Interviewer: The target is bacterial small ribosomal subunit protein bS16.

Target sequence: MAVTLRLARHGQKKRPFYRIVAADKSCRRDGRFLEIVGTYNPMVDPADVTLKEDRVKHWIDRGATTSELVRSLIRKKIPGYLESIEEKRRSKIQLLRKKRKERAASR

Starting minibinder: GDEEEDEKLFEKVMKSLRENNPGFSSFLERIKKNHGGDVDTILRRYFYEFLEQVRGRKYSFESLVASFFAYLENPFYDEDFYDQ

Designer: All structures and binding effects here are computed from modelled interfaces, not measured.

Interviewer: The first candidate changes the binder's glutamine 53 to methionine, glutamate 62 to arginine and alanine 70 to glutamine. Gln53 grazes target Lys13 and Lys14, Glu62 grazes target Asp45, and Ala70 rests against target Tyr18. Is predicted binding stronger or weaker?

Designer: Weaker, so the start remains the baseline. No reliable pose emerges to show which mutation is responsible.

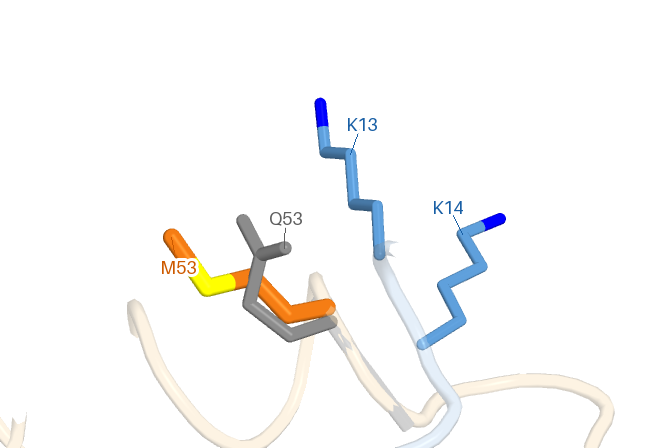
Glutamine 53 to methionine near target Lys13 and Lys14, with the old side chain gray, the new orange and target residues blue. Throughout, dashed lines are the polar contacts of just the one model drawn; a bond that most other predictions lack is treated as absent in the text.

Interviewer: Next come serine 26 to arginine and glutamate 79 to leucine. Ser26, in helix 2, touches target Glu68; Glu79 forms a salt bridge with target Arg28. The predicted consequence?

Designer: Improvement. Both carry forward. Arg26 adds a salt bridge to Glu68, despite target Arg71 nearby. Leu79 loses Arg28, but binder Phe81 now lies against it. These gains may outweigh the lost bridge.

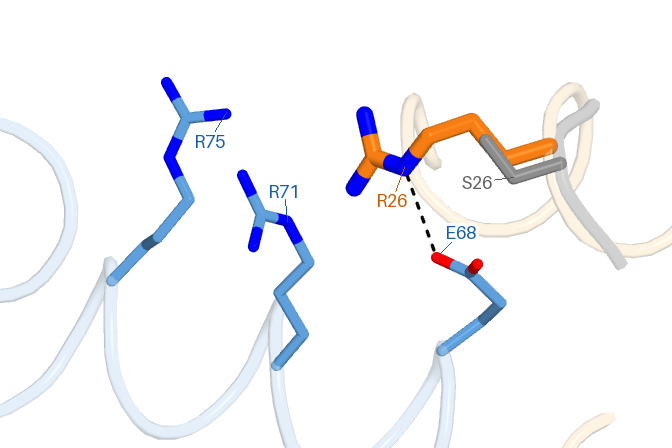
Serine 26 to arginine, with target Glu68, Arg71 and Arg75.

Interviewer: Take glycine 23 to proline, aspartate 78 to glutamate and aspartate 83 to asparagine. Only Gly23 reaches the target, brushing Glu68. Is binding expected to be unaffected?

Designer: No, it is expected to rise, and all three stay. Pro23 meets target Ser72 and may stiffen helix 2, though its contribution isn't isolated. Binder Tyr59 gains contact with target Met43, while binder Ser60 loses its packing against target Asp45.

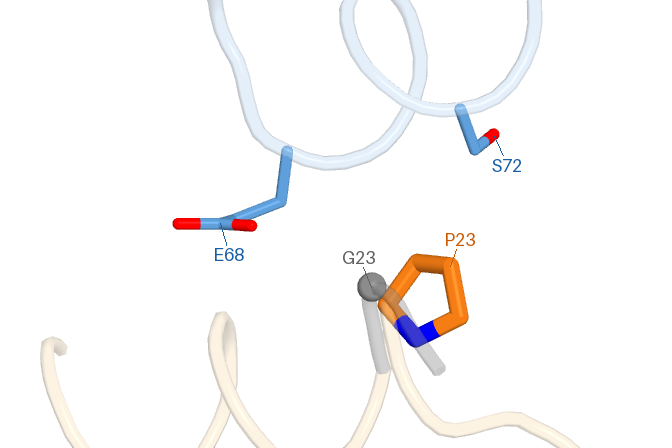
Glycine 23 to proline, with target Glu68 and Ser72.

Interviewer: Binder Ser63, in helix 4, sits against target Met43 and hydrogen-bonds to the target's Val44 backbone. After serine 63 to arginine, is modelled binding more or less avid?

Designer: Far less avid, it seems, with no dependable pose. Arginine is probably too bulky for a spot so close to the target's backbone.

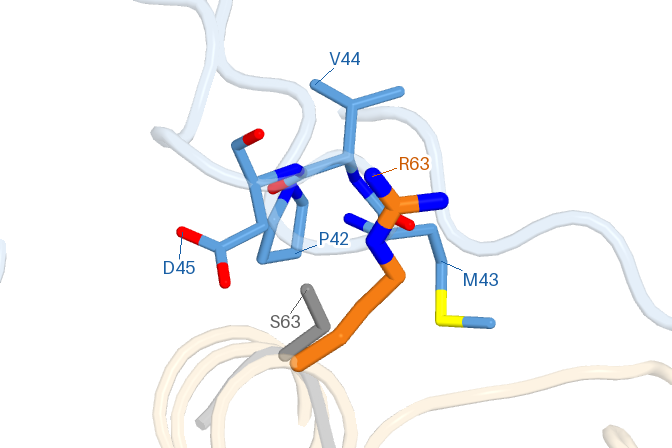
Serine 63 to arginine, with target Met43 and Val44.

Interviewer: Does serine 63 to arginine enhance predicted binding when paired with aspartate 80 to glycine, at a position without steady target contact?

Designer: No, it greatly reduces it. The pose is again uncertain, and Gly80 apparently offers no rescue.

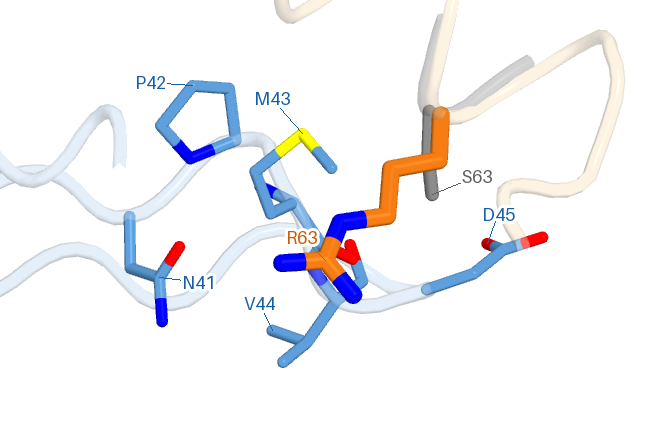
Serine 63 to arginine, beside target Asn41 through Asp45.

Interviewer: Binder Tyr77, in helix 4, leans on target Arg28. Your verdict on tyrosine 77 to arginine: tighter, looser or the same?

Designer: Much looser, by prediction, so Tyr77 stays. Without a trustworthy pose, I can only infer that replacing an aromatic ring with a positive charge suits this arginine-rich loop poorly.

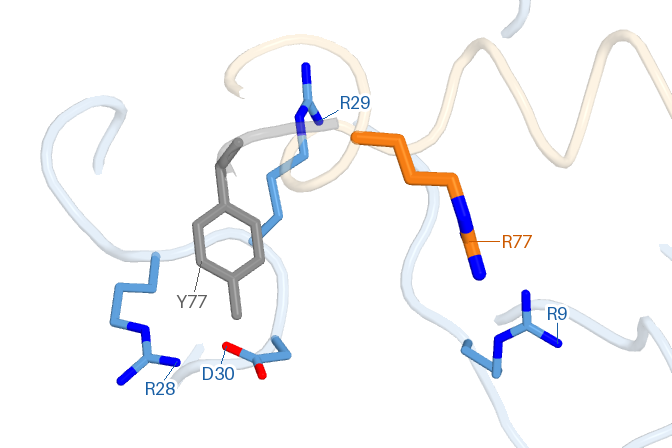
Tyrosine 77 to arginine, with target Arg9, Arg28 and Arg29.

Interviewer: Now combine arginine 44 to glutamate, glutamine 53 to serine and serine 63 to arginine. Binder Arg44 has no lasting target contact, Gln53 skims target Arg9 and Lys14, and Ser63 holds target Met43 and Val44. Stronger or weaker?

Designer: Far weaker in the prediction, with no settled pose. Arg63 could account for that, so we learn little about the others.

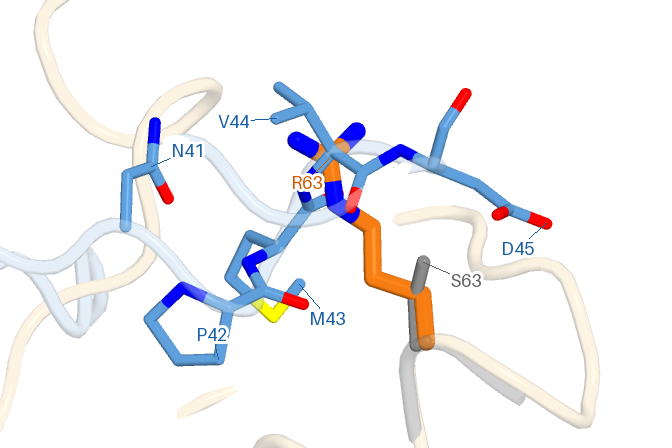
Serine 63 to arginine, near target Pro42, Met43 and Val44.

Interviewer: What about serine 63 to arginine with valine 65 to alanine and aspartate 80 to glycine? Of these, only Ser63 steadily touches the target. One word?

Designer: Decline. The predicted loss is large and the pose unresolved, plausibly from the same crowding. The baseline stands.

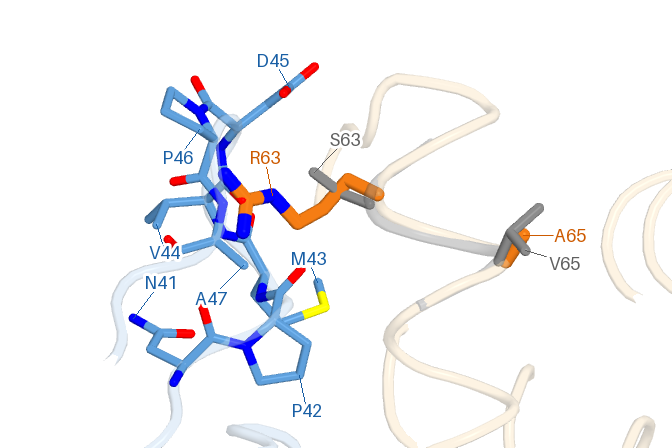
Serine 63 to arginine and valine 65 to alanine, with target Asn41 through Ala47.

Interviewer: Consider arginine 30 to lysine, glutamine 53 to serine and arginine 57 to tyrosine. Arg30 pairs with target Glu68, and Gln53 skims target Arg9 and Lys14. Arg57, in a loop, touches target Arg15 and hydrogen-bonds to Lys14's backbone. Would binding be unaffected?

Designer: No, it is predicted to rise, and all three join the baseline. Lys30 keeps the salt bridge, Ser53 settles against Lys14, and Tyr57 covers target Pro16 and Met43. Binder Val54 also reaches Met43, and binder Tyr71's backbone hydrogen-bonds to target Tyr18. An aromatic ring plausibly suits the nonpolar patch, but no mutation can claim sole credit.

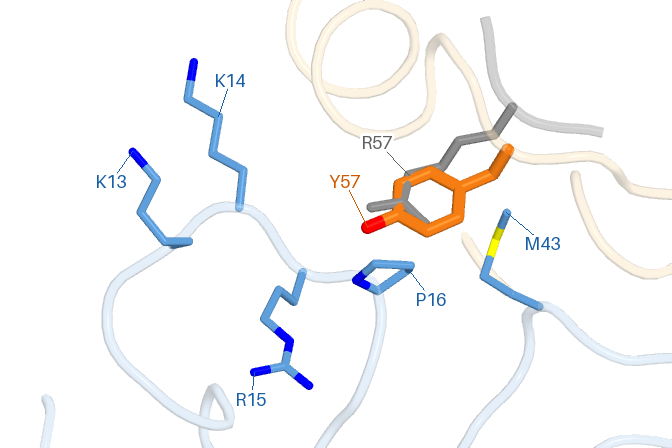
Arginine 57 to tyrosine, with target Lys14, Arg15, Pro16 and Met43.

Interviewer: Binder Val54, in helix 3, touches target Pro16 and Met43; Ser60 hydrogen-bonds to target Asp45; Tyr82 has no steady partner. After valine 54 to isoleucine, serine 60 to proline and tyrosine 82 to aspartate, is modelled binding more or less avid?

Designer: Much less avid, so none is kept. Ile54 retains only Pro16, Pro60 loses the hydrogen bond, and Asp82 makes no steady contact. The losses at Met43 and Asp45 may both matter.

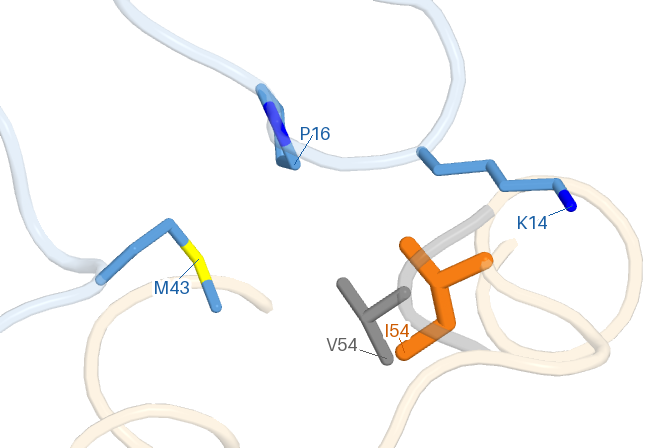
Valine 54 to isoleucine, with target Lys14, Pro16 and Met43.

Interviewer: Try arginine 26 to methionine, serine 63 to alanine and leucine 79 to glycine. Arg26 pairs with target Glu68, Ser63 bonds to target Val44, and Leu79 has no stable target contact. Does this enhance predicted binding?

Designer: No, it sharply reduces it. Met26 and Ala63 still touch the target, but the salt bridge and hydrogen bond vanish, and binder Pro23's new contact with Glu68 doesn't compensate. Packing alone seems insufficient, though glycine could also loosen helix 4.

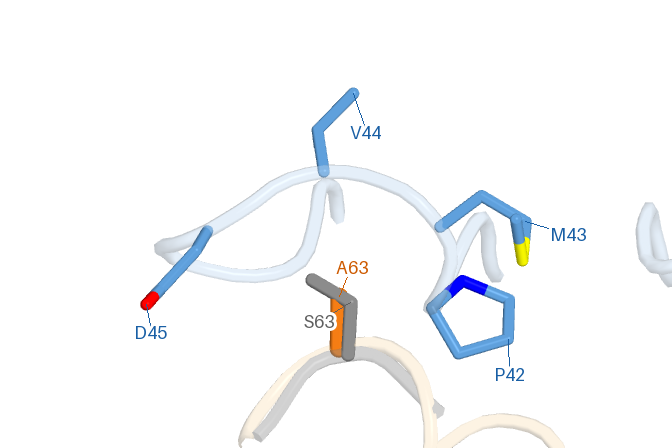
Serine 63 to alanine, with target Met43 and Val44.

Interviewer: At those same Glu68 and Val44 contacts, what is the verdict on arginine 26 to tyrosine with serine 63 to asparagine: tighter, looser or the same?

Designer: Far looser, as computed, so both are dropped. Tyr26 touches Glu68 without a salt bridge. Asn63 keeps the Val44 bond, but binder Ser67 loses its hydrogen bond to the target's Pro42 backbone. Even modest extra bulk may displace the helix.

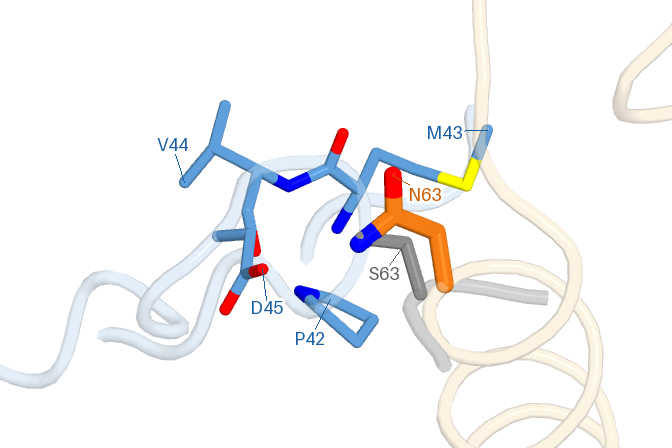
Serine 63 to asparagine, with target Pro42, Met43 and Val44.

Interviewer: Next are arginine 26 to aspartate, valine 54 to threonine and glutamate 73 to proline. Arg26 holds target Glu68, and Val54 target Pro16 and Met43. Glu73 hydrogen-bonds to target Ser67 and the backbone of target Glu68 and Leu69. Stronger or weaker?

Designer: Predicted to be far weaker, with no credible pose. Charge repulsion from Asp26, polarity from Thr54 and lost hydrogen bonds at Pro73 could each contribute.

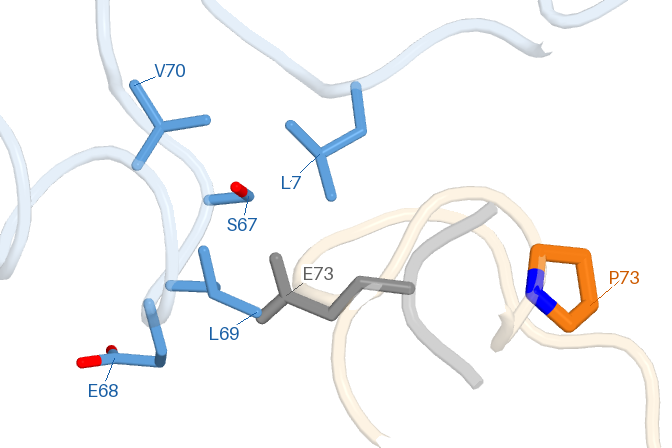
Glutamate 73 to proline, with target Ser67, Glu68 and Leu69.

Interviewer: Binder Pro75, in helix 4, rests on target Arg6. What is predicted for proline 75 to glutamate?

Designer: Improvement. It becomes the baseline. Glu75 forms a salt bridge with target Arg9, suggesting that a negative charge complements this basic surface.

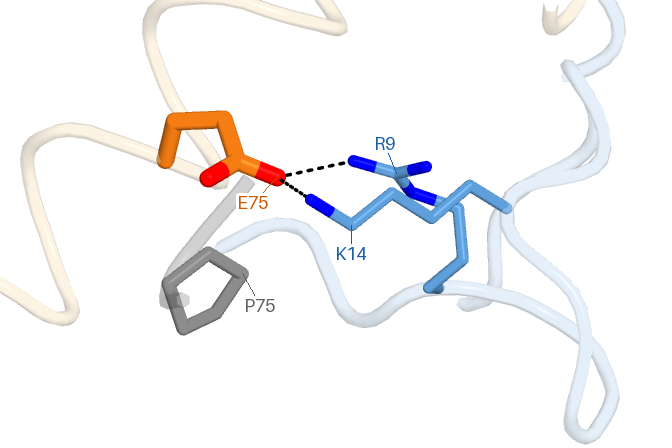
Proline 75 to glutamate, with target Arg9 and Lys14.

Interviewer: Binder Leu72, in the same helix, makes no steady target contact. Would leucine 72 to alanine leave binding unaffected?

Designer: No, predicted binding rises, and Ala72 stays. It makes no steady contact either, so the effect is probably indirect. Binder Asn74 now touches target Arg29, while target Arg28 gains a salt bridge from binder Glu78 and a hydrogen bond from binder Tyr82. Binder Ala70 and Tyr71 lose contact with target Tyr40 and Arg9, respectively. Perhaps the smaller side chain lets the helix resettle.

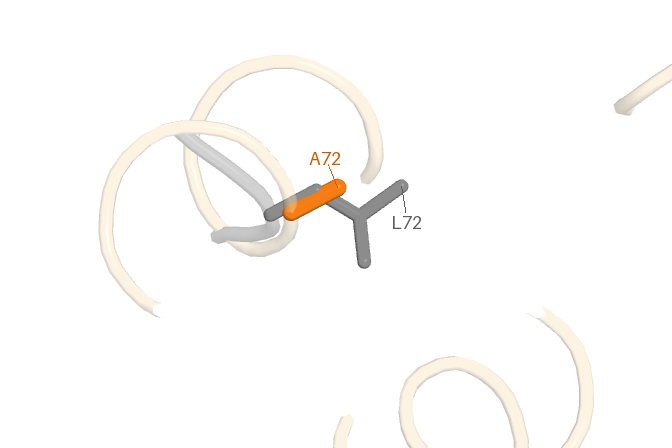
Leucine 72 to alanine, with no target residue close enough to draw.

Interviewer: Binder Glu73 still bonds to target Ser67, Glu68 and Leu69. After glutamate 73 to proline alone, is modelled binding more or less avid?

Designer: Far less avid, without a reliable pose. Glutamate likely caps the exposed backbone NH groups where a target helix begins. Proline's side chain cannot, and it may distort the binder too.

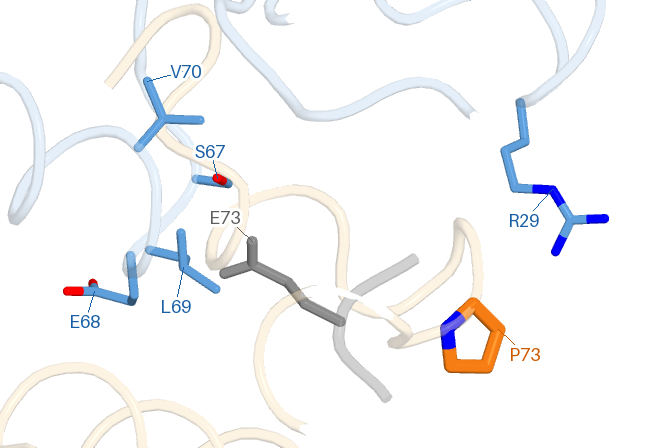
Glutamate 73 to proline, with target Arg29 and Ser67 through Val70.

Interviewer: Binder Phe69, also in helix 4, lies against target Leu69. Does phenylalanine 69 to alanine enhance predicted binding?

Designer: No, it reduces it, so Phe69 stays. Alanine loses that hydrophobic contact, presumably because it is too short.

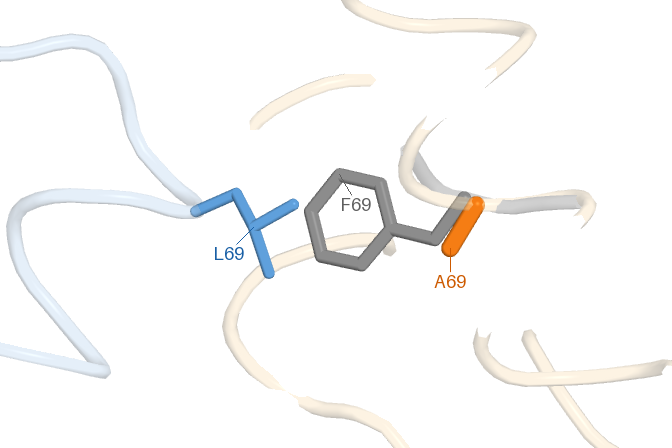
Phenylalanine 69 to alanine, with target Leu69.

Interviewer: Binder Tyr82, near the chain's end, touches and hydrogen-bonds to target Arg28. Your verdict on tyrosine 82 to leucine: tighter, looser or the same?

Designer: About the same, by prediction, and the baseline keeps tyrosine. Leu82 only grazes Arg28, suggesting that the hydrogen bond adds little.

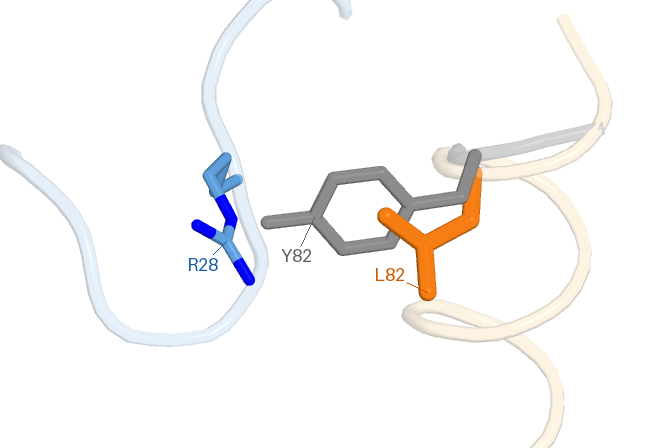
Tyrosine 82 to leucine, with target Arg28.

Interviewer: Which design is best overall?

Designer: The one carrying Pro23, Arg26, Lys30, Ser53, Tyr57, Ala72, Glu75, Glu78, Leu79 and Asn83. Its interface is confidently modelled, and its predicted binding is far better than the start's.

Final sequence: GDEEEDEKLFEKVMKSLRENNPPFSRFLEKIKKNHGGDVDTILRRYFYEFLESVRGYKYSFESLVASFFAYAENEFYELDFYNQ

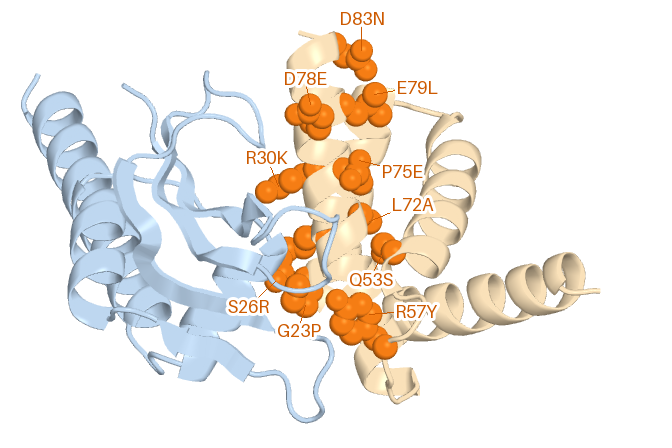
The final complex, with the target pale blue, the binder pale orange and side chains that differ from the start as orange spheres.

Interviewer: What does this target want from a binder?

Designer: Single mutations give the clearest evidence, all in helix 4. The predictions favor a small hydrogen-bonding serine at 63, a large hydrophobic residue at 69, a capping glutamate at 73 and tyrosine at 77. They also prefer alanine to leucine at 72, and glutamate to proline at 75, where the final model shows a salt bridge to target Arg29.

Combined mutations suggest positive charges at 26 and 30 facing target Glu68, valine at 54 and an aromatic ring at 57 over target Pro16 and Met43, and a hydrogen-bond donor at 60. Position 82 tolerates leucine. The predictions favor avoiding bulk at 63, proline at 73, a shortened side chain at 69 and positive charge at 77, beside the target's arginines.